Engineer: The target is a carrier domain-containing protein from Eubacteriales, and the sequence may be one domain of it. Carrier domains are small helical proteins that hold reaction intermediates on a flexible arm. The binder is a nanobody of 124 residues.
Target sequence: MEEKIKKIVQMALEEVNEDADEVIEYGENTALFGKGEGMDSFSFVTLISNIEEQIQEQFGKEVYLVSDQVYEKKYNPFATIGSLEKYIAEQVQEEA
Starting nanobody: EVQLVESGGGLVQPGGSLRLSCAASGRISNIKVSGWYRQAPGKGRELVAGINASGRPLGYADSVKGRFTISRDNAKNTLYLQMNSLRPEDTAVYYCAFRERYYRGGRYRLKDYWGQGTLVTVSS

The predicted pose of the binder on its target:
Amino acid sequence: MEEKIKKIVQMALEEVNEDADEVIEYGENTALFGKGEGMDSFSFVTLISNIEEQIQEQFGKEVYLVSDQVYEKKYNPFATIGSLEKYIAEQVQEEA
Amino acid sequence: EVQLVESGGGLVQPGGSLRLSCAASGRISNIKVSGWYRQAPGKGRELVAGINASGRPLGYADSVKGRFTISRDNAKNTLYLQMNSLRPEDTAVYYCAFRERYYRGGRYRLKDYWGQGTLVTVSS
Repeated sequence: MEEKIKKIVQMALEEVNEDADEVIEYGENTALFGKGEGMDSFSFVTLISNIEEQIQEQFGKEVYLVSDQVYEKKYNPFATIGSLEKYIAEQVQEEA
Repeated sequence: EVQLVESGGGLVQPGGSLRLSCAASGRISNIKVSGWYRQAPGKGRELVAGINASGRPLGYADSVKGRFTISRDNAKNTLYLQMNSLRPEDTAVYYCAFRERYYRGGRYRLKDYWGQGTLVTVSS
């Protein structure tokens, strides 16, 4: 599961980076989104769309990564690539 | 060449509502994401709301959450923003944007289309 999630995030990020003005390199502690760090907002929603598509294809599950549930977490799921991957794993397991 | 045209802006009192529309003049064959952006005087352009190709919202700015709703009509290639409970800080030029995904040179590419903007003023 974790290896599939990492590959999904890597592939989704590569597509966004292809035409991005500023490339966001894959890394667990890499800032992903927020307060002038990481990717711009349009790239962020593109990344989320790509990931949700891949989750459907790879796991057969329909998840909504941007939802009110985000505000119930003790961490910011969108702060780093690592936090995003942790959040994805939680969402995929809840459907099981 | 495809052009995006916003409409529905104007002057409204605090607490009022407006509905913005954005229509494409031609076909964009594979829209990956769409969104509304705004730019207040002296500030940078910020994402207000994003939506995927199936019409599911992908996110709202914290400042508009619960008050604004993004939607789209895929048959008409039209993007909407319903703005309720408007505040003076919502005053800005609002832009629609579509992000096309296309295949070229053995890889997927992204192309963005932007509207000219529509002014929303919230003042008493």
What does the site look like?

Analyst: It is mostly helical, with a greasy patch inside an acidic rim. The target's F42, V45 and T46 form the patch, S49 and N50 lie beside it, and E15, E18, D19 and E53 supply negative charge. In the starting model, the binder's V33 (CDR1), L58 (CDR2), A97 and R99 (both CDR3) meet the patch, while R101, R107 and R109 (CDR3) form salt bridges with the acids. Every structure and binding outcome discussed here comes from a structure prediction model, not from an experiment, so whether any of these designs really binds is unknown.

Engineer: The starting design is the first reference, then. In CDR3, L110 packs on the target's D19 and makes a backbone H-bond to it. Characterise the binding outcome of L110Y.

Analyst: Improved binding is predicted, so this variant becomes the reference. Y110 keeps the backbone H-bond to D19, adds an H-bond to E15, and packs on E15 and T46. The likely reason is that tyrosine offers both a ring and a polar hydroxyl, where leucine is only greasy.

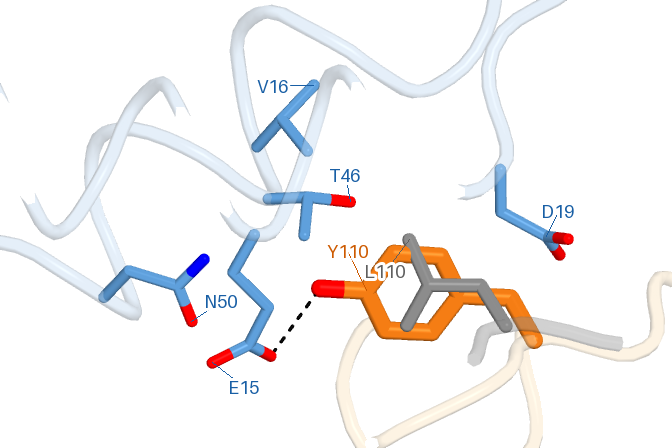
L110Y in close-up, with the old side chain in gray, the new one in orange and the target's E15, V16, D19, T46 and N50 in blue. Throughout, dashed lines are the polar contacts of just the one model drawn; the description keeps to bonds found in a majority of the models.

Engineer: Nearby in CDR3, Y108 packs on the target's E15. Does the Y108A variant bind more tightly than the reference does?

Analyst: No, just as tightly, by prediction, and the reference stays. A108 still touches E15 and gains a backbone H-bond to E18. The large ring was probably contributing little here.

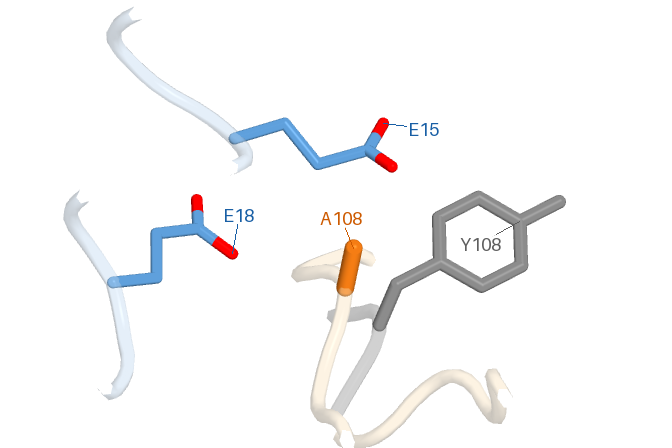
Y108A in close-up, with the target's E15 and E18.

Engineer: D112, near the end of CDR3, packs on the target's F42. Assume D112Y were introduced. Is binding predicted to drop?

Analyst: Yes, and by a wide margin, so the reference stays. The model gives no trustworthy placement for this variant, which leaves no new contacts to interpret. The mutation adds bulk and removes a negative charge at once, and either could be the problem.

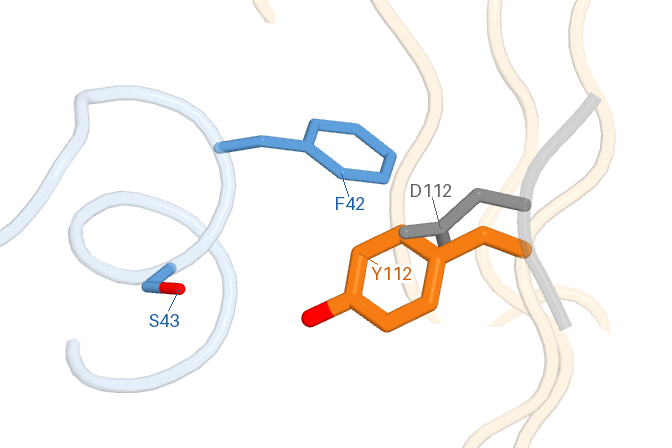
D112Y in close-up, with the target's F42 and S43.

Engineer: A97, at the start of CDR3, also packs on F42. How is binding affected by A97V?

Analyst: Positively, and the predicted gain is large. The variant becomes the reference, now carrying Y110 and V97. V97 still packs on F42 alone, so the list of contacts hardly accounts for the size of the gain. A plausible part of it is that valine puts more greasy surface against an aromatic ring than alanine can.

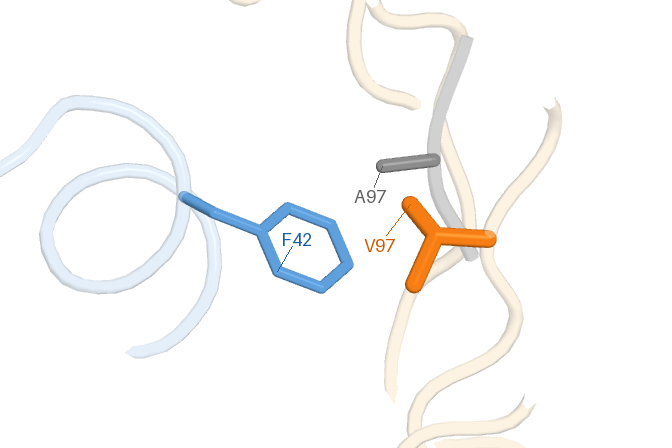
A97V in close-up, with the target's F42.

Engineer: In CDR1, K32 packs on the target's S49 and N50, H-bonds to N50 and forms a salt bridge with E53. Tell me whether the K32F variant gains or loses affinity.

Analyst: Neither; predicted affinity is unchanged, and the reference stays. F32 gives up the salt bridge and the H-bond, but packs on T46 as well as S49 and N50. Greasy contact probably makes up for the lost charge.

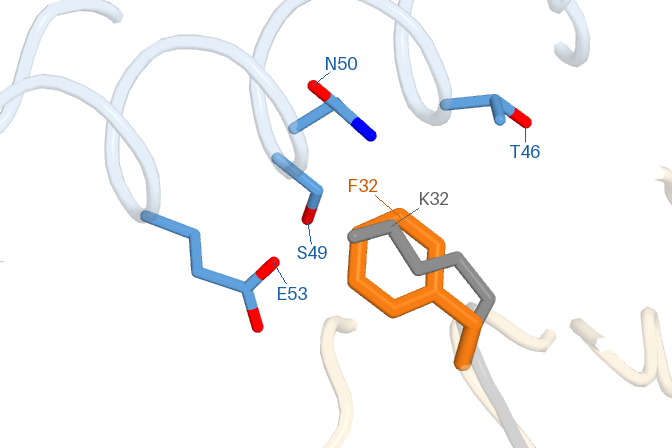
K32F in close-up, with the target's T46, S49, N50 and E53.

Engineer: Y108A again, now alongside V97. Y108 still packs on E15. Characterise the binding outcome.

Analyst: Unchanged binding is predicted, as before, and the reference stays. A108 still packs on E15. With the same result in two backgrounds, the tyrosine side chain looks dispensable.

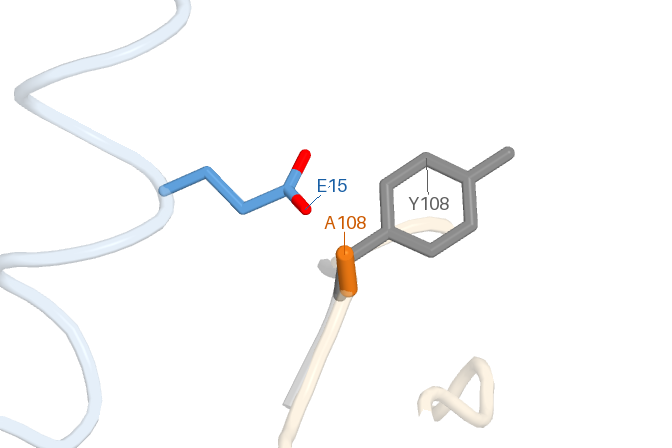
Y108A in close-up, with the target's E15.

Engineer: Next, a pair: G35Q in CDR1 and L58Y in CDR2. G35 only just reaches the target's F42, while L58 packs on V45 and S49. Does this variant bind more tightly than the reference?

Analyst: No, far less tightly, according to the prediction, so the reference stays. Q35 now packs on F42, and Y58 keeps V45 but loses S49. Elsewhere, the binder's Y37 loses F42 and L47 loses S41. Both mutations add bulk, which may push neighbouring residues off the patch, but the pair doesn't show which one matters more.

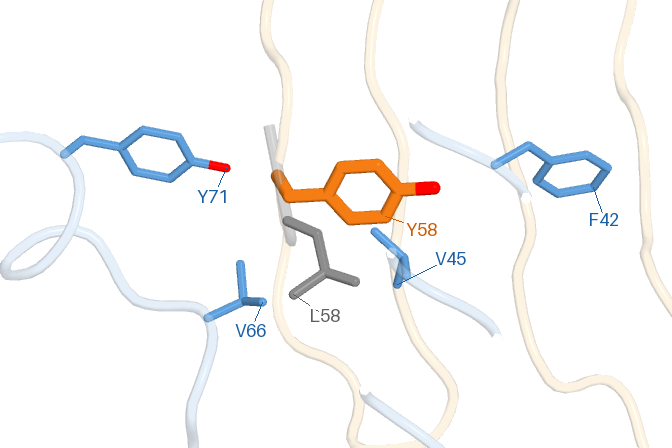
L58Y in close-up, with the old binder laid onto the new pose and the target's F42, V45, V66 and Y71.

Engineer: Back to Y108, which packs on E15. Assume Y108W were introduced. Is binding predicted to drop?

Analyst: No, it's predicted to stay level, and the reference stays. W108 packs on E15 just as the tyrosine did. A salt bridge between the binder's R101 and the target's E53 disappears, with no visible cost. One large aromatic seems to substitute for another here.

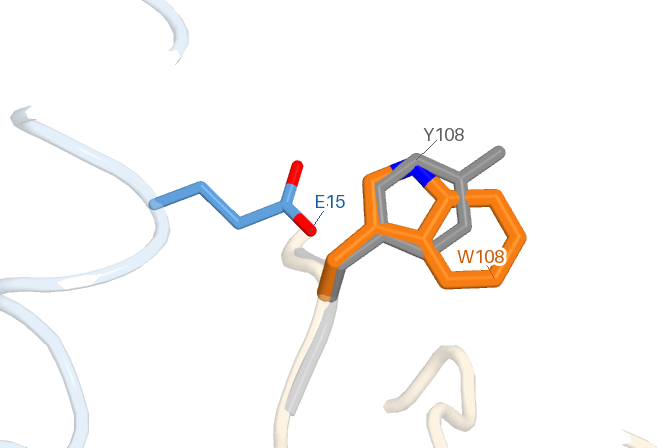
Y108W in close-up, with the target's E15.

Engineer: Now K32F returns together with G59L in CDR2. K32 has its contacts with S49, N50 and E53, and G59 only grazes V66. How is binding affected?

Analyst: Positively, by prediction. This variant becomes the reference, with F32, L59, V97 and Y110. F32 packs on T46, S49 and N50, as it did alone, and L59 packs on F33, S41 and V45. K32F by itself left binding level, so the gain depends on L59, either alone or in partnership with F32. A greasy side chain where glycine had none likely covers more of the patch.

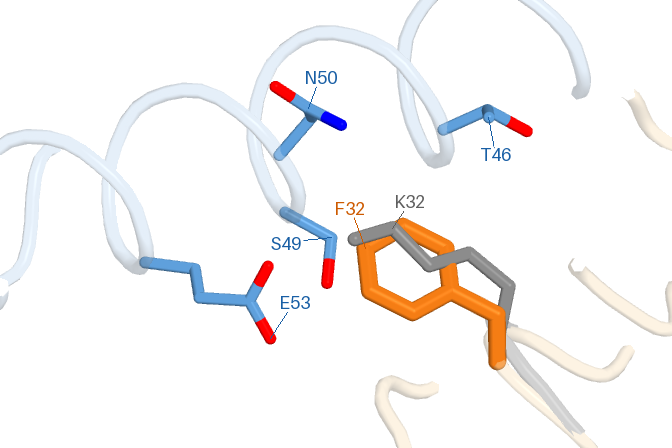
K32F in close-up, with the target's T46, S49, N50 and E53.

Engineer: L58 in CDR2 packs on V45 and S49. Tell me whether the L58I variant gains or loses affinity.

Analyst: Neither; affinity is predicted to be unchanged, so the reference stays. I58 packs on V45 and I48 instead of V45 and S49. The two side chains are alike in size and greasiness, which fits the result.

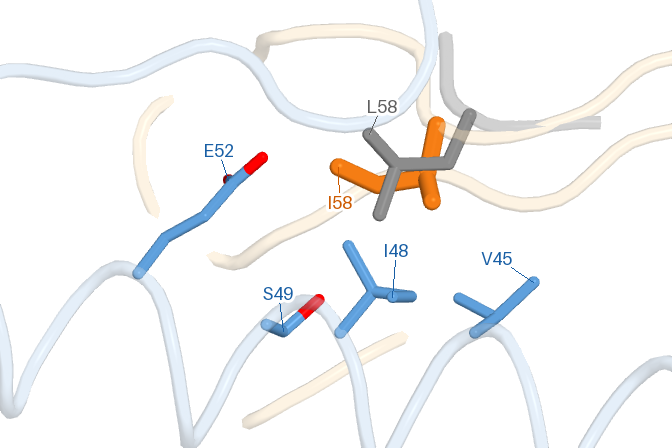
L58I in close-up, with the target's V45, I48, S49 and E52.

Engineer: In the current reference, Y110 packs on the target's E15, V16 and T46 and H-bonds to N50. Characterise the binding outcome of Y110H.

Analyst: Unchanged binding is predicted, and the reference stays. H110 leaves V16, T46 and N50, and instead packs on and H-bonds to both E15 and D19. Polar contacts with the acids probably offset the lost packing.

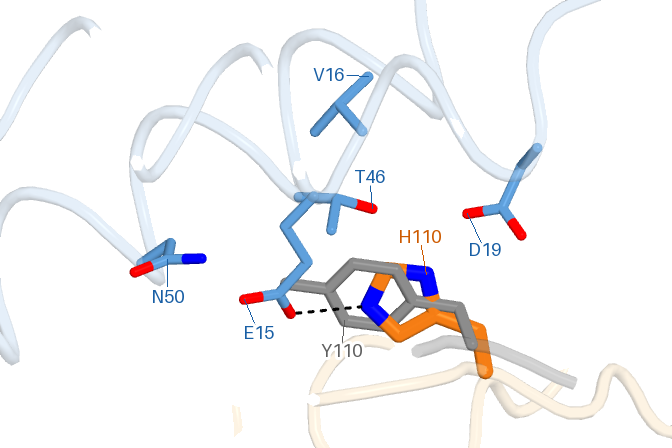
Y110H in close-up, with the target's E15, V16, D19, T46 and N50.

Engineer: Another pair: V33A in CDR1 and L58N in CDR2. V33 packs on F42, V45 and T46, and L58 on V45 and S49. Does the variant bind more tightly than the reference?

Analyst: No, less tightly, by prediction, and the reference stays. A33 loses T46, and N58 loses S49. New H-bonds appear nearby, including one from N52 to the target's E52, but they don't rescue the variant. Both mutations cut greasy surface facing the patch, a likely cause, though their shares can't be separated.

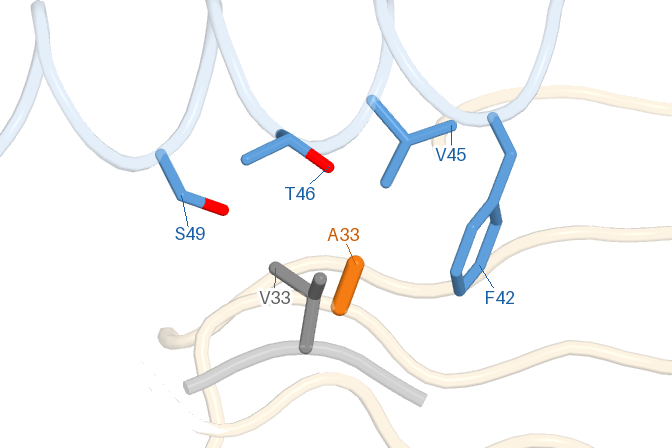
V33A in close-up, with the target's F42, V45, T46 and S49.

Engineer: Two CDR3 arginines change together, R99V and R109K. R99 packs on F42 and T46 and H-bonds to T46; R109 packs on E18 and forms a salt bridge with D19. Assume both are introduced. Is binding predicted to drop?

Analyst: Yes, predicted to drop a long way, so the reference stays. V99 keeps F42 but loses everything at T46, and K109 forms its salt bridge with E18 instead of D19. The lost polar contact at T46 may contribute, but the pair leaves each mutation's share open.

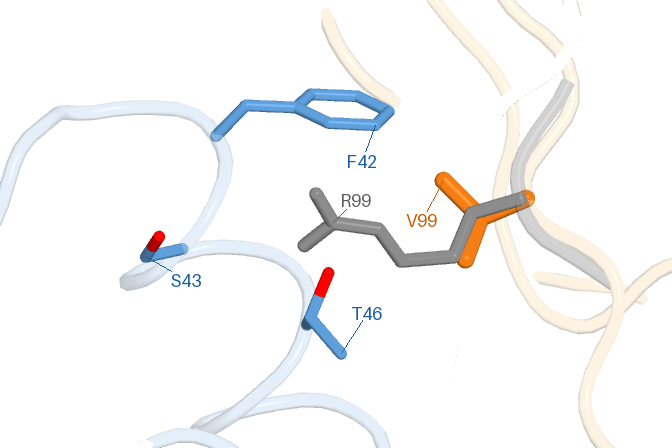
R99V in close-up, with the target's F42, S43 and T46.

Engineer: V97 packs on F42. How is binding affected by V97M?

Analyst: Negatively, by prediction, and the reference stays. M97 still packs on F42, and R109 even gains a salt bridge with E18, so the contacts don't explain the loss. Methionine is longer and more flexible than valine, and may simply fit less well.

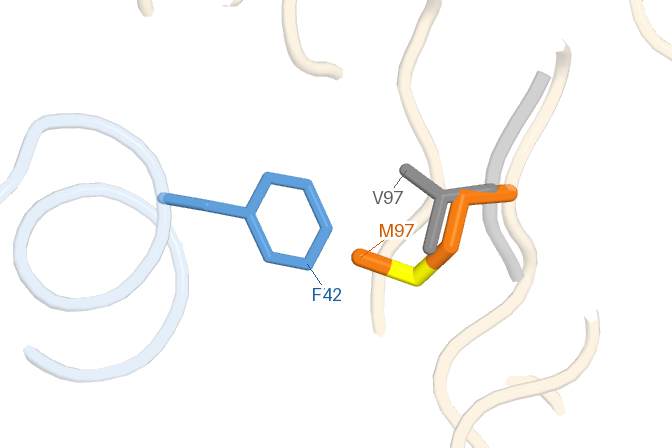
V97M in close-up, with the target's F42.

Engineer: F32 packs on T46, S49 and N50. Tell me whether the F32I variant gains or loses affinity.

Analyst: Neither; predicted affinity holds level, and the reference stays. I32 loses T46, keeps S49 and N50, and adds a backbone H-bond to S49. A greasy side chain seems enough here, aromatic or not.

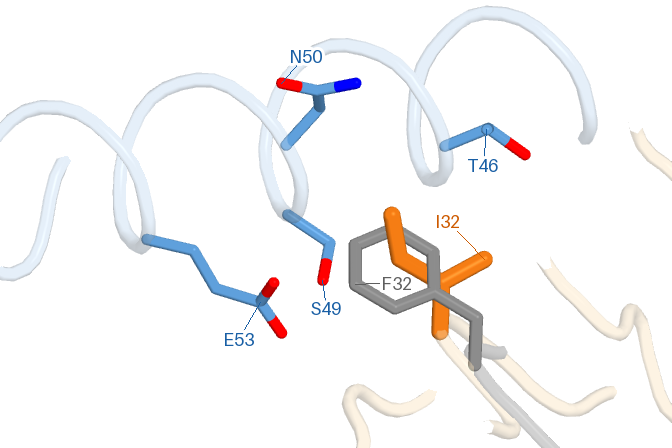
F32I in close-up, with the target's T46, S49, N50 and E53.

Engineer: V33L comes with L58A. V33 packs on F42, V45 and T46, and L58 on V45 and S49. Characterise the binding outcome.

Analyst: Badly impaired binding is predicted, and the reference stays. L33 keeps all three of its contacts, while A58 hardly reaches the target. L59 also loses F33 and S41. The shrunken side chain at 58 may leave the patch poorly covered, but the extra bulk at 33 can't be cleared of blame.

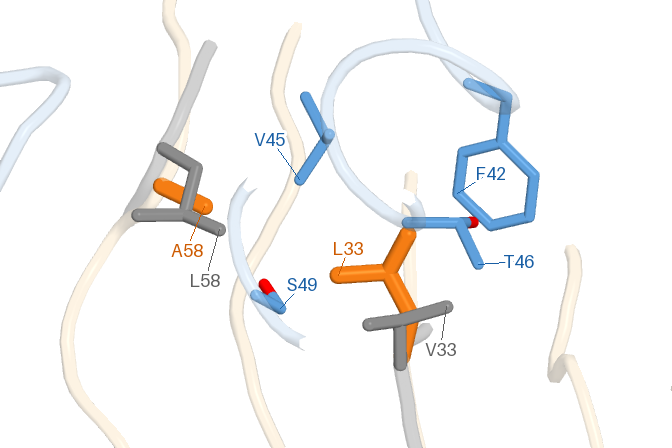
V33L and L58A in close-up, with the target's F42, V45, T46 and S49.

Engineer: V33T comes with Y108N. V33 has the same three contacts, and Y108 packs on E15 and makes a backbone H-bond to it. Does this variant bind more tightly than the reference?

Analyst: No, just as tightly, by prediction, and the reference stays. T33 keeps all three contacts and adds an H-bond to T46. N108 keeps its contacts with E15 and adds a second H-bond there. Threonine is close to valine in size, which probably helps it fit.

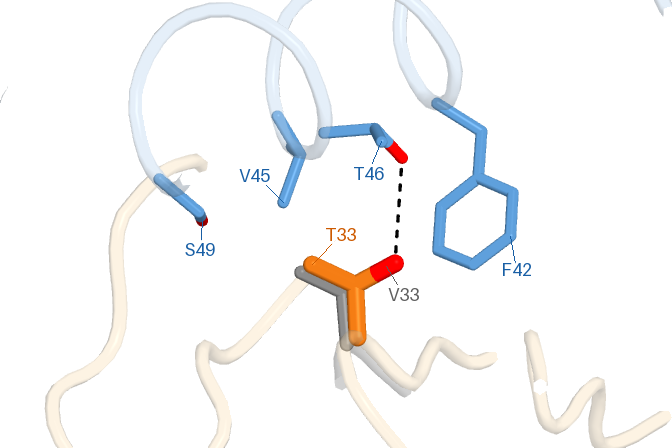
V33T in close-up, with the target's F42, V45, T46 and S49.

Engineer: V33 once more, packed on F42, V45 and T46. Assume V33F were introduced. Is binding predicted to drop?

Analyst: Yes, and severely, so the reference stays. The model can't settle on a placement, so there are no new contacts to describe. A phenylalanine is probably too big for the space valine fills.

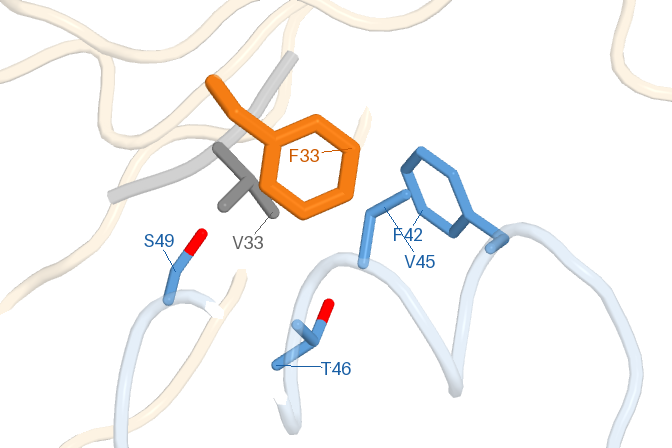
V33F in close-up, with the target's F42, V45, T46 and S49.

Engineer: Which design stands as the overall best?

Analyst: The one with K32F, G59L, A97V and L110Y, predicted to bind far better than the starting design.
Final nanobody: EVQLVESGGGLVQPGGSLRLSCAASGRISNIFVSGWYRQAPGKGRELVAGINASGRPLLYADSVKGRFTISRDNAKNTLYLQMNSLRPEDTAVYYCVFRERYYRGGRYRYKDYWGQGTLVTVSS

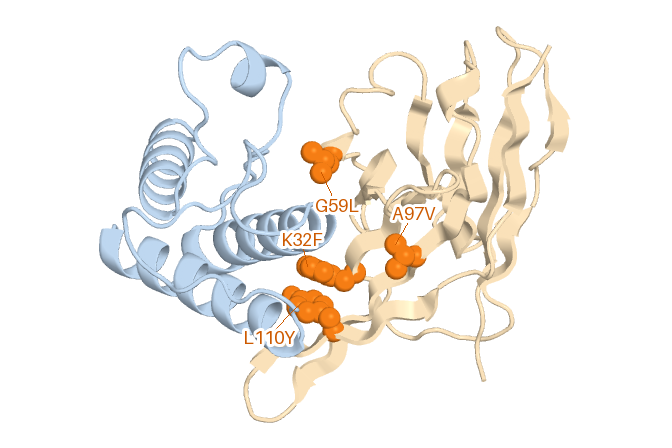
The whole final complex, with the target in pale blue, the binder in pale orange and the side chains that differ from the start as orange spheres.

Engineer: What does this target want from a binder?

Analyst: The predictions favor a compact greasy core over F42, V45 and T46, ringed by positive charge. At 97, valine is preferred to both alanine and methionine. At 33, valine serves well and threonine is tolerated, while phenylalanine is far too disruptive; alanine and leucine appeared only in losing pairs. At 58, leucine and isoleucine are equivalent, and tyrosine, asparagine and alanine each featured in a losing pair, so they are suspect rather than condemned. Leucine at 59 is favored, at least alongside F32.

Around that core, 110 favors tyrosine over leucine, with histidine as good as tyrosine. Position 32 accepts lysine, phenylalanine or isoleucine, and 108 accepts almost anything tried. R101, R107 and R109 face the acids E14, E15, E18, D19 and E53, where positive charge makes sense, although their salt bridges shift between models. Keeping R99 and R109 is prudent, since changing both together costs a lot. The things to avoid are tyrosine at 112, oversized side chains at 33, and, more tentatively, added bulk at 35.